The binder covers a mostly helical surface of an anti-sigma factor antagonist from Amycolatopsis, where nonpolar side chains lie among polar and charged ones beside a stretch of loop. It is a 66-residue minibinder that presents two helices and their connecting loop to this surface.

Target sequence: MTVTSGDGEHREVPFSVSVARPDGAEVVIAVAGEIDLTTSEDLKETFEEALEPVPGKLVVDLEGVEFCDSTGLATLVGINDRCNTQGVALRFLPSPTIRRLASKTGLSTLLPLA

Starting binder sequence: SEAALRRALREVTGEIMRGVADYLRRSAAMGSGSLPPEQDAAYVRRMRQLVARFIEVKAALVRALQ

Here is the predicted structure of the unmutated complex.
Amino acid sequence: MTVTSGDGEHREVPFSVSVARPDGAEVVIAVAGEIDLTTSEDLKETFEEALEPVPGKLVVDLEGVEFCDSTGLATLVGINDRCNTQGVALRFLPSPTIRRLASKTGLSTLLPLA
Amino acid sequence: SEAALRRALREVTGEIMRGVADYLRRSAAMGSGSLPPEQDAAYVRRMRQLVARFIEVKAALVRALQ
Repeated sequence: MTVTSGDGEHREVPFSVSVARPDGAEVVIAVAGEIDLTTSEDLKETFEEALEPVPGKLVVDLEGVEFCDSTGLATLVGINDRCNTQGVALRFLPSPTIRRLASKTGLSTLLPLA
Repeated sequence: SEAALRRALREVTGEIMRGVADYLRRSAAMGSGSLPPEQDAAYVRRMRQLVARFIEVKAALVRALQ
């Protein structure tokens, strides 16, 4: 899918997701840019790969996320449910945007925000 | 039963996420990013009830699984 900027240049913050294993038991998924319908699939795939093998702790670092819609929020809820099922200690590191959305939508007590 | 509790959890989760999607869509349509105060309060009240239901069902499921 091709997205064109309104000002004629590529000024939108690109979506990125990366995985780090700072020690043997912890996995960190770092996300930047926008989480929406098209980018949520990339996040889901990265998350699935990060659980092979299942870690003791997962940190999803959303500090670089500048936009998230309802599809993005549903993806975060799904990650939370999956980690609970598999016994993974999960934390989200929210950006101001994510913290505001979680508060606005009433999801702050459902998601483990740091 | 466990099966019934799992179904109830899926149903309340679905209601939560449909409510979130609807709230965000309607807020965006207003141009200001928020609903009129009465509608916003109604959303918050409904969402509080749904989250409380989610917590209750999950606690019952955990107890059923030991």

All structures and outcomes here are computed predictions, and none has been measured. Each mutant is made from the incumbent, the best design so far, and compared with it. Replacements are always in the binder, and target residues are identified as such.

Problem. Is binding to the target preserved, improved, or reduced following L24Q?

Solution. Predicted binding is greatly reduced. L24, in helix 1, rests against target S70 and T105, whereas the mutant cannot be placed reliably. A polar amide probably suits this snug position less well than leucine.

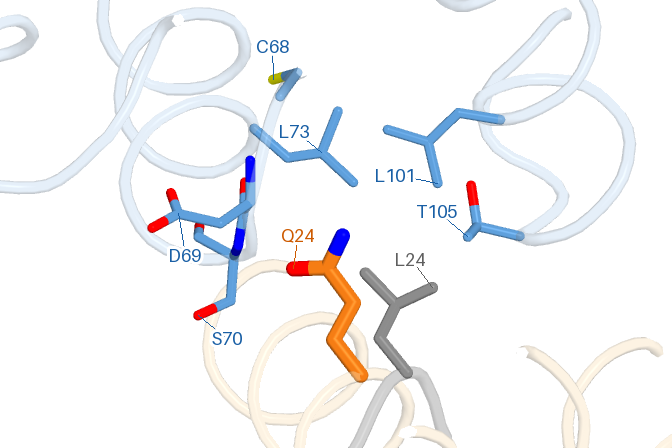
L24Q near target S70, L73, L101 and T105, with the old side chain gray, the new one orange and target residues blue. The close-ups each come from a single predicted structure, whose polar contacts are dashed; the discussion ignores those that don't recur across predictions.

Problem. How does binding shift, if at all, with A21N and Y43N together?

Solution. It is predicted to shift far downward. A21 in helix 1 only grazes target S70, while Y43 in helix 2 lies against target T105 and hydrogen-bonds to its backbone. The mutant has no dependable binding arrangement. Losing tyrosine's reach is a plausible cause, but neither replacement is tested alone.

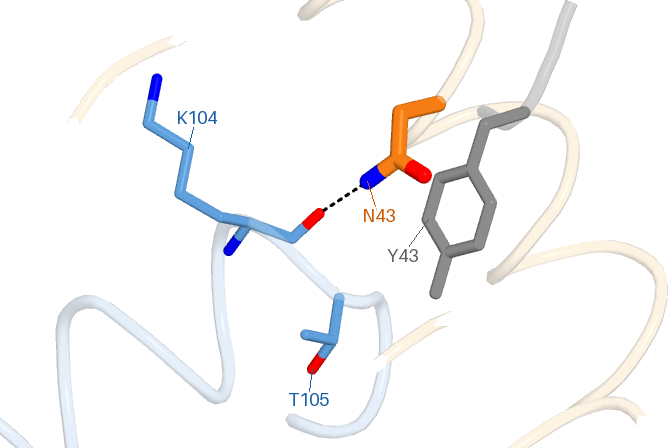
Y43N beside target K104 and T105.

Problem. Would you expect V20I with Y23R to help this binder engage the target?

Solution. No, the pair is expected to hinder engagement severely. In helix 1, V20 meets target T105 and L107, and Y23 lies along target K104. The mutant's placement is uncertain. Isoleucine may crowd its site, or arginine may repel the lysine.

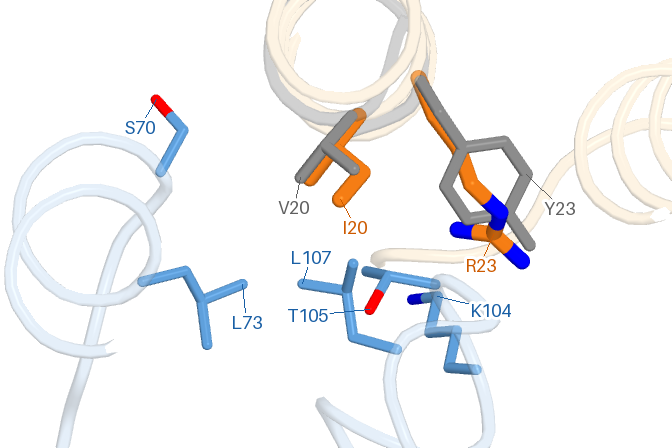
V20I and Y23R overlaid on the earlier design's pose, near target K104, T105 and L107.

Problem. Does combining A21N with V51S help or hurt?

Solution. It hurts predicted binding. A21 brushes target S70, and V51 in helix 2 brushes target G106 and T109. Both replacements add polarity at the interface, which may be costly, but without a trustworthy mutant complex the cause stays open.

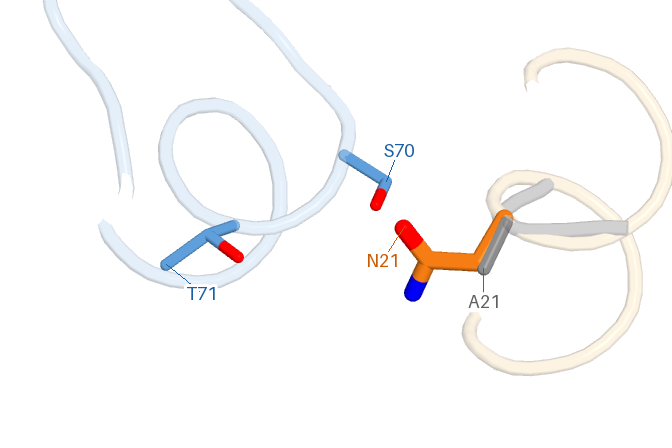
A21N overlaid on the earlier design's pose, near target S70 and T71.

Problem. Does Y23W cost us anything in binding to the target?

Solution. Yes, much of the predicted binding is lost. Tyrosine fits against target K104, but the tryptophan mutant finds no convincing position. The larger double ring may be too bulky here.

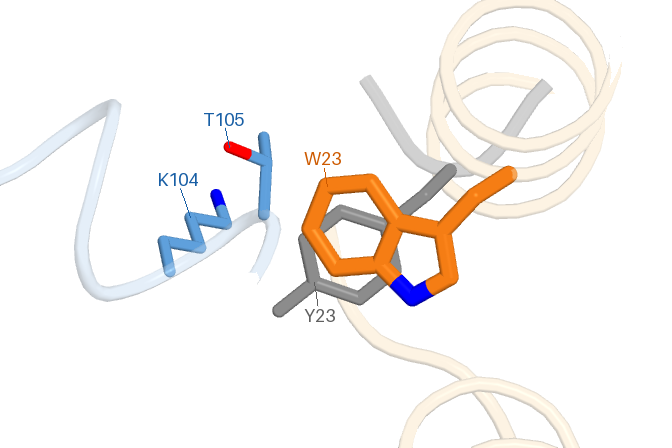
Y23W beside target K104 and T105.

Problem. Is binding preserved, improved, or reduced following S27N?

Solution. It is reduced in the prediction. S27 in helix 1 makes only glancing contact with target K104, and the mutant's contacts are unresolved. So light a contact does not explain the loss.

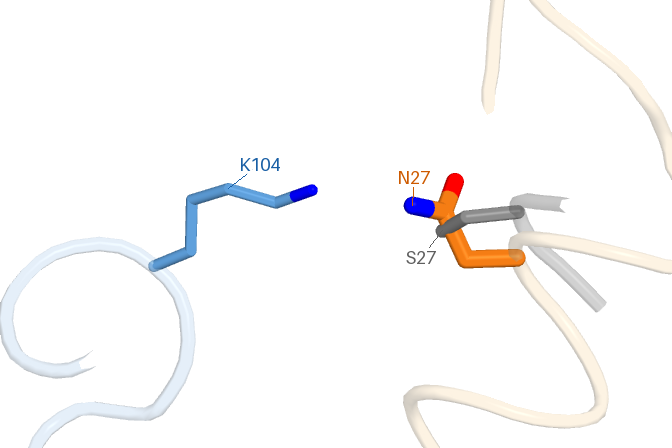
S27N beside target K104.

Problem. Can you tell how binding shifts, if at all, with K58T?

Solution. Modelled binding shifts sharply downward. K58 in helix 2 just reaches target N84, and the mutant has no reliable placement. The contacts offer little explanation, although threonine, being branched near the backbone, generally suits helices poorly.

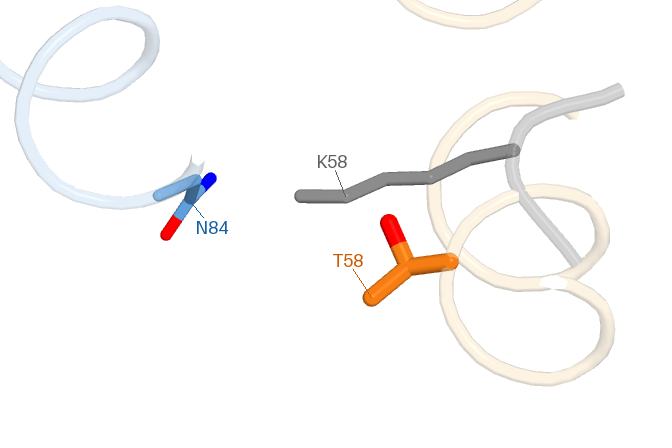
K58T beside target N84.

Problem. Would you expect L24T to help the binder engage?

Solution. No, it is predicted to hinder engagement greatly. Leucine's fit against target S70 and T105 again gives way to an uncertain complex. Since glutamine and threonine both fare badly, this position probably needs a sizeable nonpolar side chain.

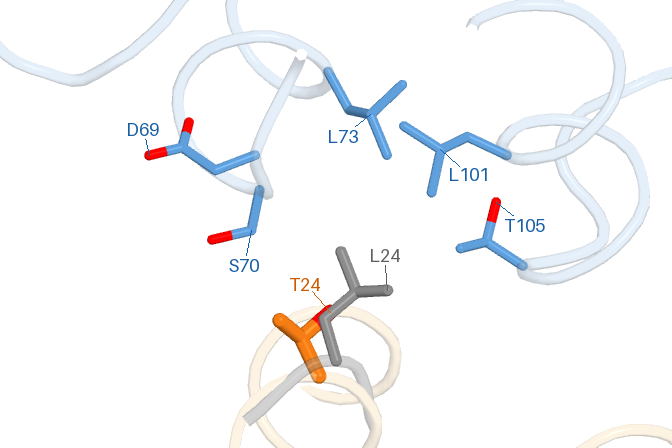
L24T overlaid on the earlier design's pose, near target S70, L73, L101 and T105.

Problem. Does M17A together with S27N help or hurt?

Solution. It hurts computed binding badly. M17 in helix 1 covers target L73 and A74, while S27 skims target K104, and the mutant cannot be positioned with confidence. S27N alone does less harm, suggesting that removing methionine's nonpolar bulk adds to the damage.

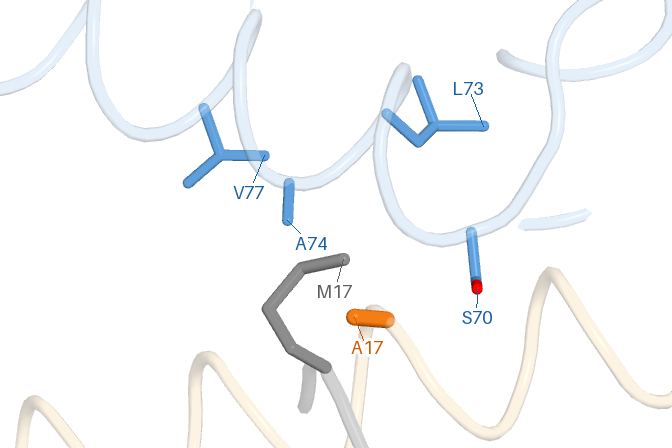
M17A near target L73, A74 and V77.

Problem. Does K58M cost us any binding?

Solution. Yes, the predicted loss is large. Lysine's slight contact with target N84 gives way to an ill-defined interface. Methionine suits helices well, so helix preference cannot explain both losses at position 58, and the cause is unclear. The starting design remains the incumbent.

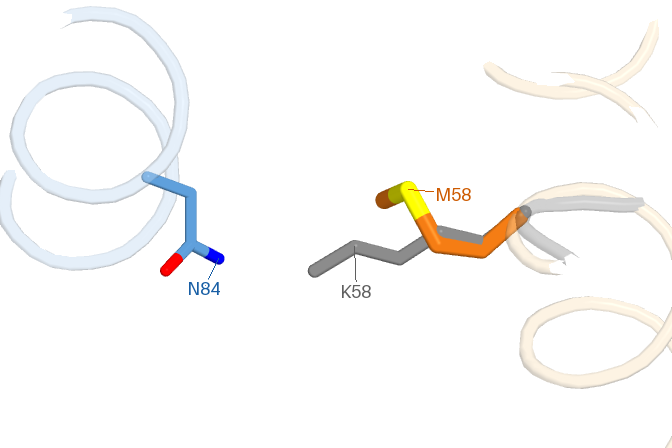
K58M overlaid on the earlier design's pose, beside target N84.

Problem. Is binding preserved, improved, or reduced following F54Y?

Solution. Predicted binding is greatly improved. F54 in helix 2 sits against target L110. Tyrosine keeps that contact, also presses on target D81, and hydrogen-bonds to target N80 and D81. Binder T13 gains a hydrogen bond to target D81 as well. The added hydroxyl appears to let one ring serve both nonpolar and polar neighbors. This mutant becomes the incumbent.

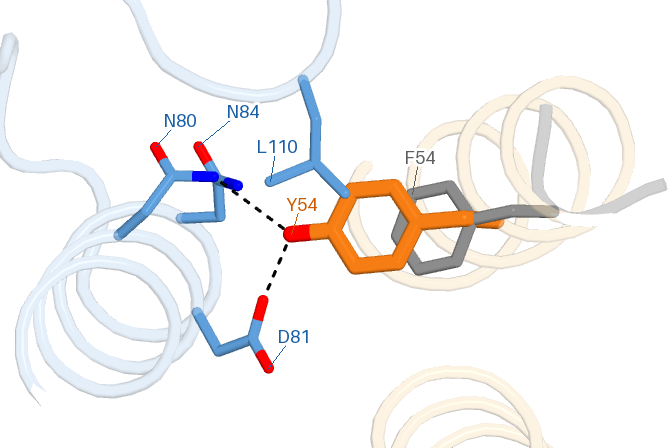
F54Y among target N80, D81, N84 and L110.

Problem. How does binding shift, if at all, with V44H?

Solution. It shifts upward in the prediction. V44 in helix 2 has no lasting contact with the target, whereas histidine hydrogen-bonds to the backbone of target K104. Binder L24 also picks up contact with target L101. A longer, polar side chain seems to reach a partner that valine cannot use. V44H joins F54Y in the incumbent.

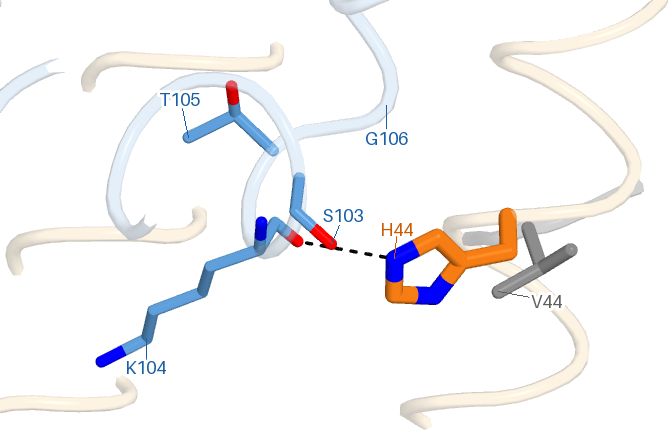
V44H near target S103, K104, T105 and G106.

Problem. Would you expect Y23F to help the binder engage?

Solution. No, predicted engagement seems unaffected. Phenylalanine keeps the contact with target K104 and also meets target T105. Taken with Y23W, this suggests that ring size matters more here than the hydroxyl. The incumbent keeps Y23.

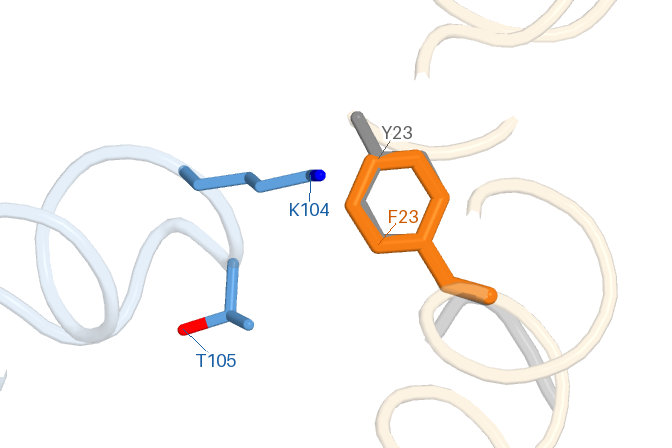
Y23F beside target K104 and T105.

Problem. Does I55H together with K58M help or hurt?

Solution. It helps predicted binding. I55 in helix 2 has no consistent target contact, but histidine hydrogen-bonds to the backbone of target T109. K58 rests on target N84 in the incumbent, and methionine spreads across target D81, N84 and T85. K58M alone is very harmful in the starting design, so its effect may depend on its surroundings, or I55H may outweigh it. Neither earns separate credit, and both enter the incumbent.

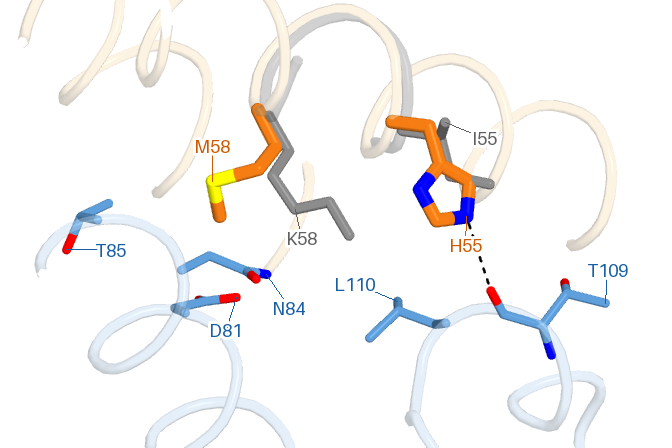
I55H and K58M near target D81, N84, T85 and T109.

Problem. Does V51I cost us anything in binding?

Solution. There is no evident cost, and modelled binding holds. Valine now sits against target L110, as does isoleucine, while binder M47 loses its contact with target G106 in the mutant. The extra carbon brings no apparent benefit, so V51 stays.

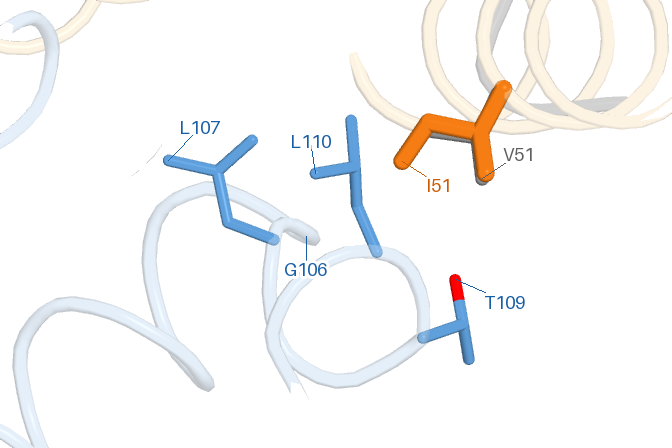
V51I near target G106, T109 and L110.

Problem. Is binding preserved, improved, or reduced following H44Q?

Solution. It is predicted to be preserved. Glutamine, like histidine, hydrogen-bonds to the backbone of target K104, suggesting that the bond matters more than the ring. The incumbent retains H44.

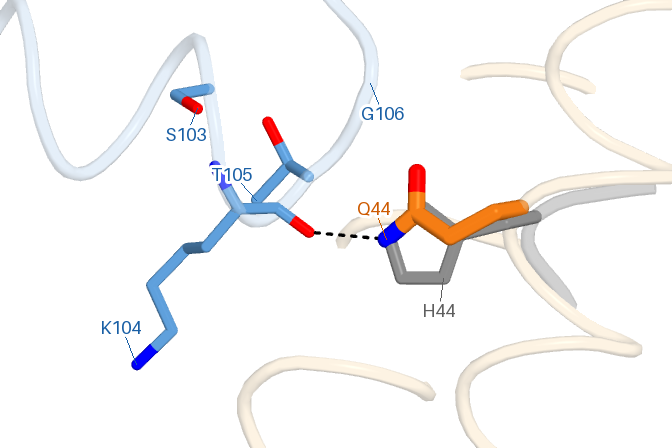
H44Q near target S103, K104, T105 and G106.

Problem. Can you tell how binding shifts, if at all, with T13I?

Solution. Computed binding does not shift appreciably. In this incumbent, T13 in helix 1 only grazes target V77 and D81. Isoleucine settles against target D81, and binder Y54 gains a hydrogen bond to target N84. These added contacts yield no clear advantage, so T13 stays.

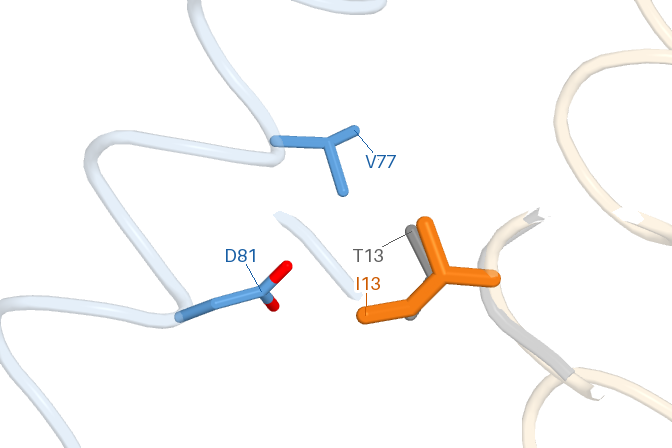
T13I beside target V77 and D81.

The best design overall carries V44H, F54Y, I55H and K58M. It is predicted to bind far better than the start, with a confidently modelled interface.

Final binder sequence: SEAALRRALREVTGEIMRGVADYLRRSAAMGSGSLPPEQDAAYHRRMRQLVARYHEVMAALVRALQ

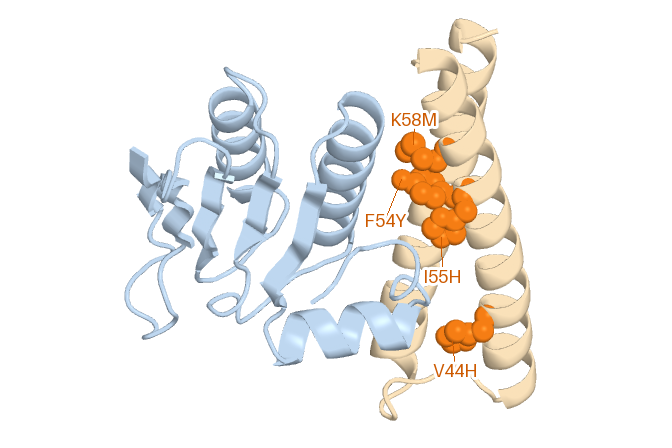
The whole final complex, with the target pale blue, the binder pale orange and the side chains that differ from the start as orange spheres.

Against this target, the predictions favor a largely nonpolar face on binder helix 1. M17 covers target L73, A74 and V77, V20 meets target T105 and L107, and L24 lies against target S70, K104 and T105. Position 23 suits a single aromatic ring, tyrosine or phenylalanine, alongside target K104.

Beyond that face, they favor hydrogen bonds. The backbone of binder G33 bonds to target K104, while Y43, histidine or glutamine at 44, and H55 reach the target backbone at T105, K104 and T109, respectively. Tyrosine at 54 gives the largest predicted gain, linking target L110 with the polar target residues N80 and D81. Nonpolar M47, V51, M58, L61 and L65 complete the binder's contact surface, although M58 is supported only in company with the other retained replacements.

The predictions disfavor polar side chains at 24, tryptophan at 23, asparagine at 27, and threonine or methionine at 58 as a lone change to the start. Shrinking M17 or Y43, enlarging V20, placing arginine at 23, and adding polarity at 21 or 51 also look risky, though that evidence comes only from paired replacements.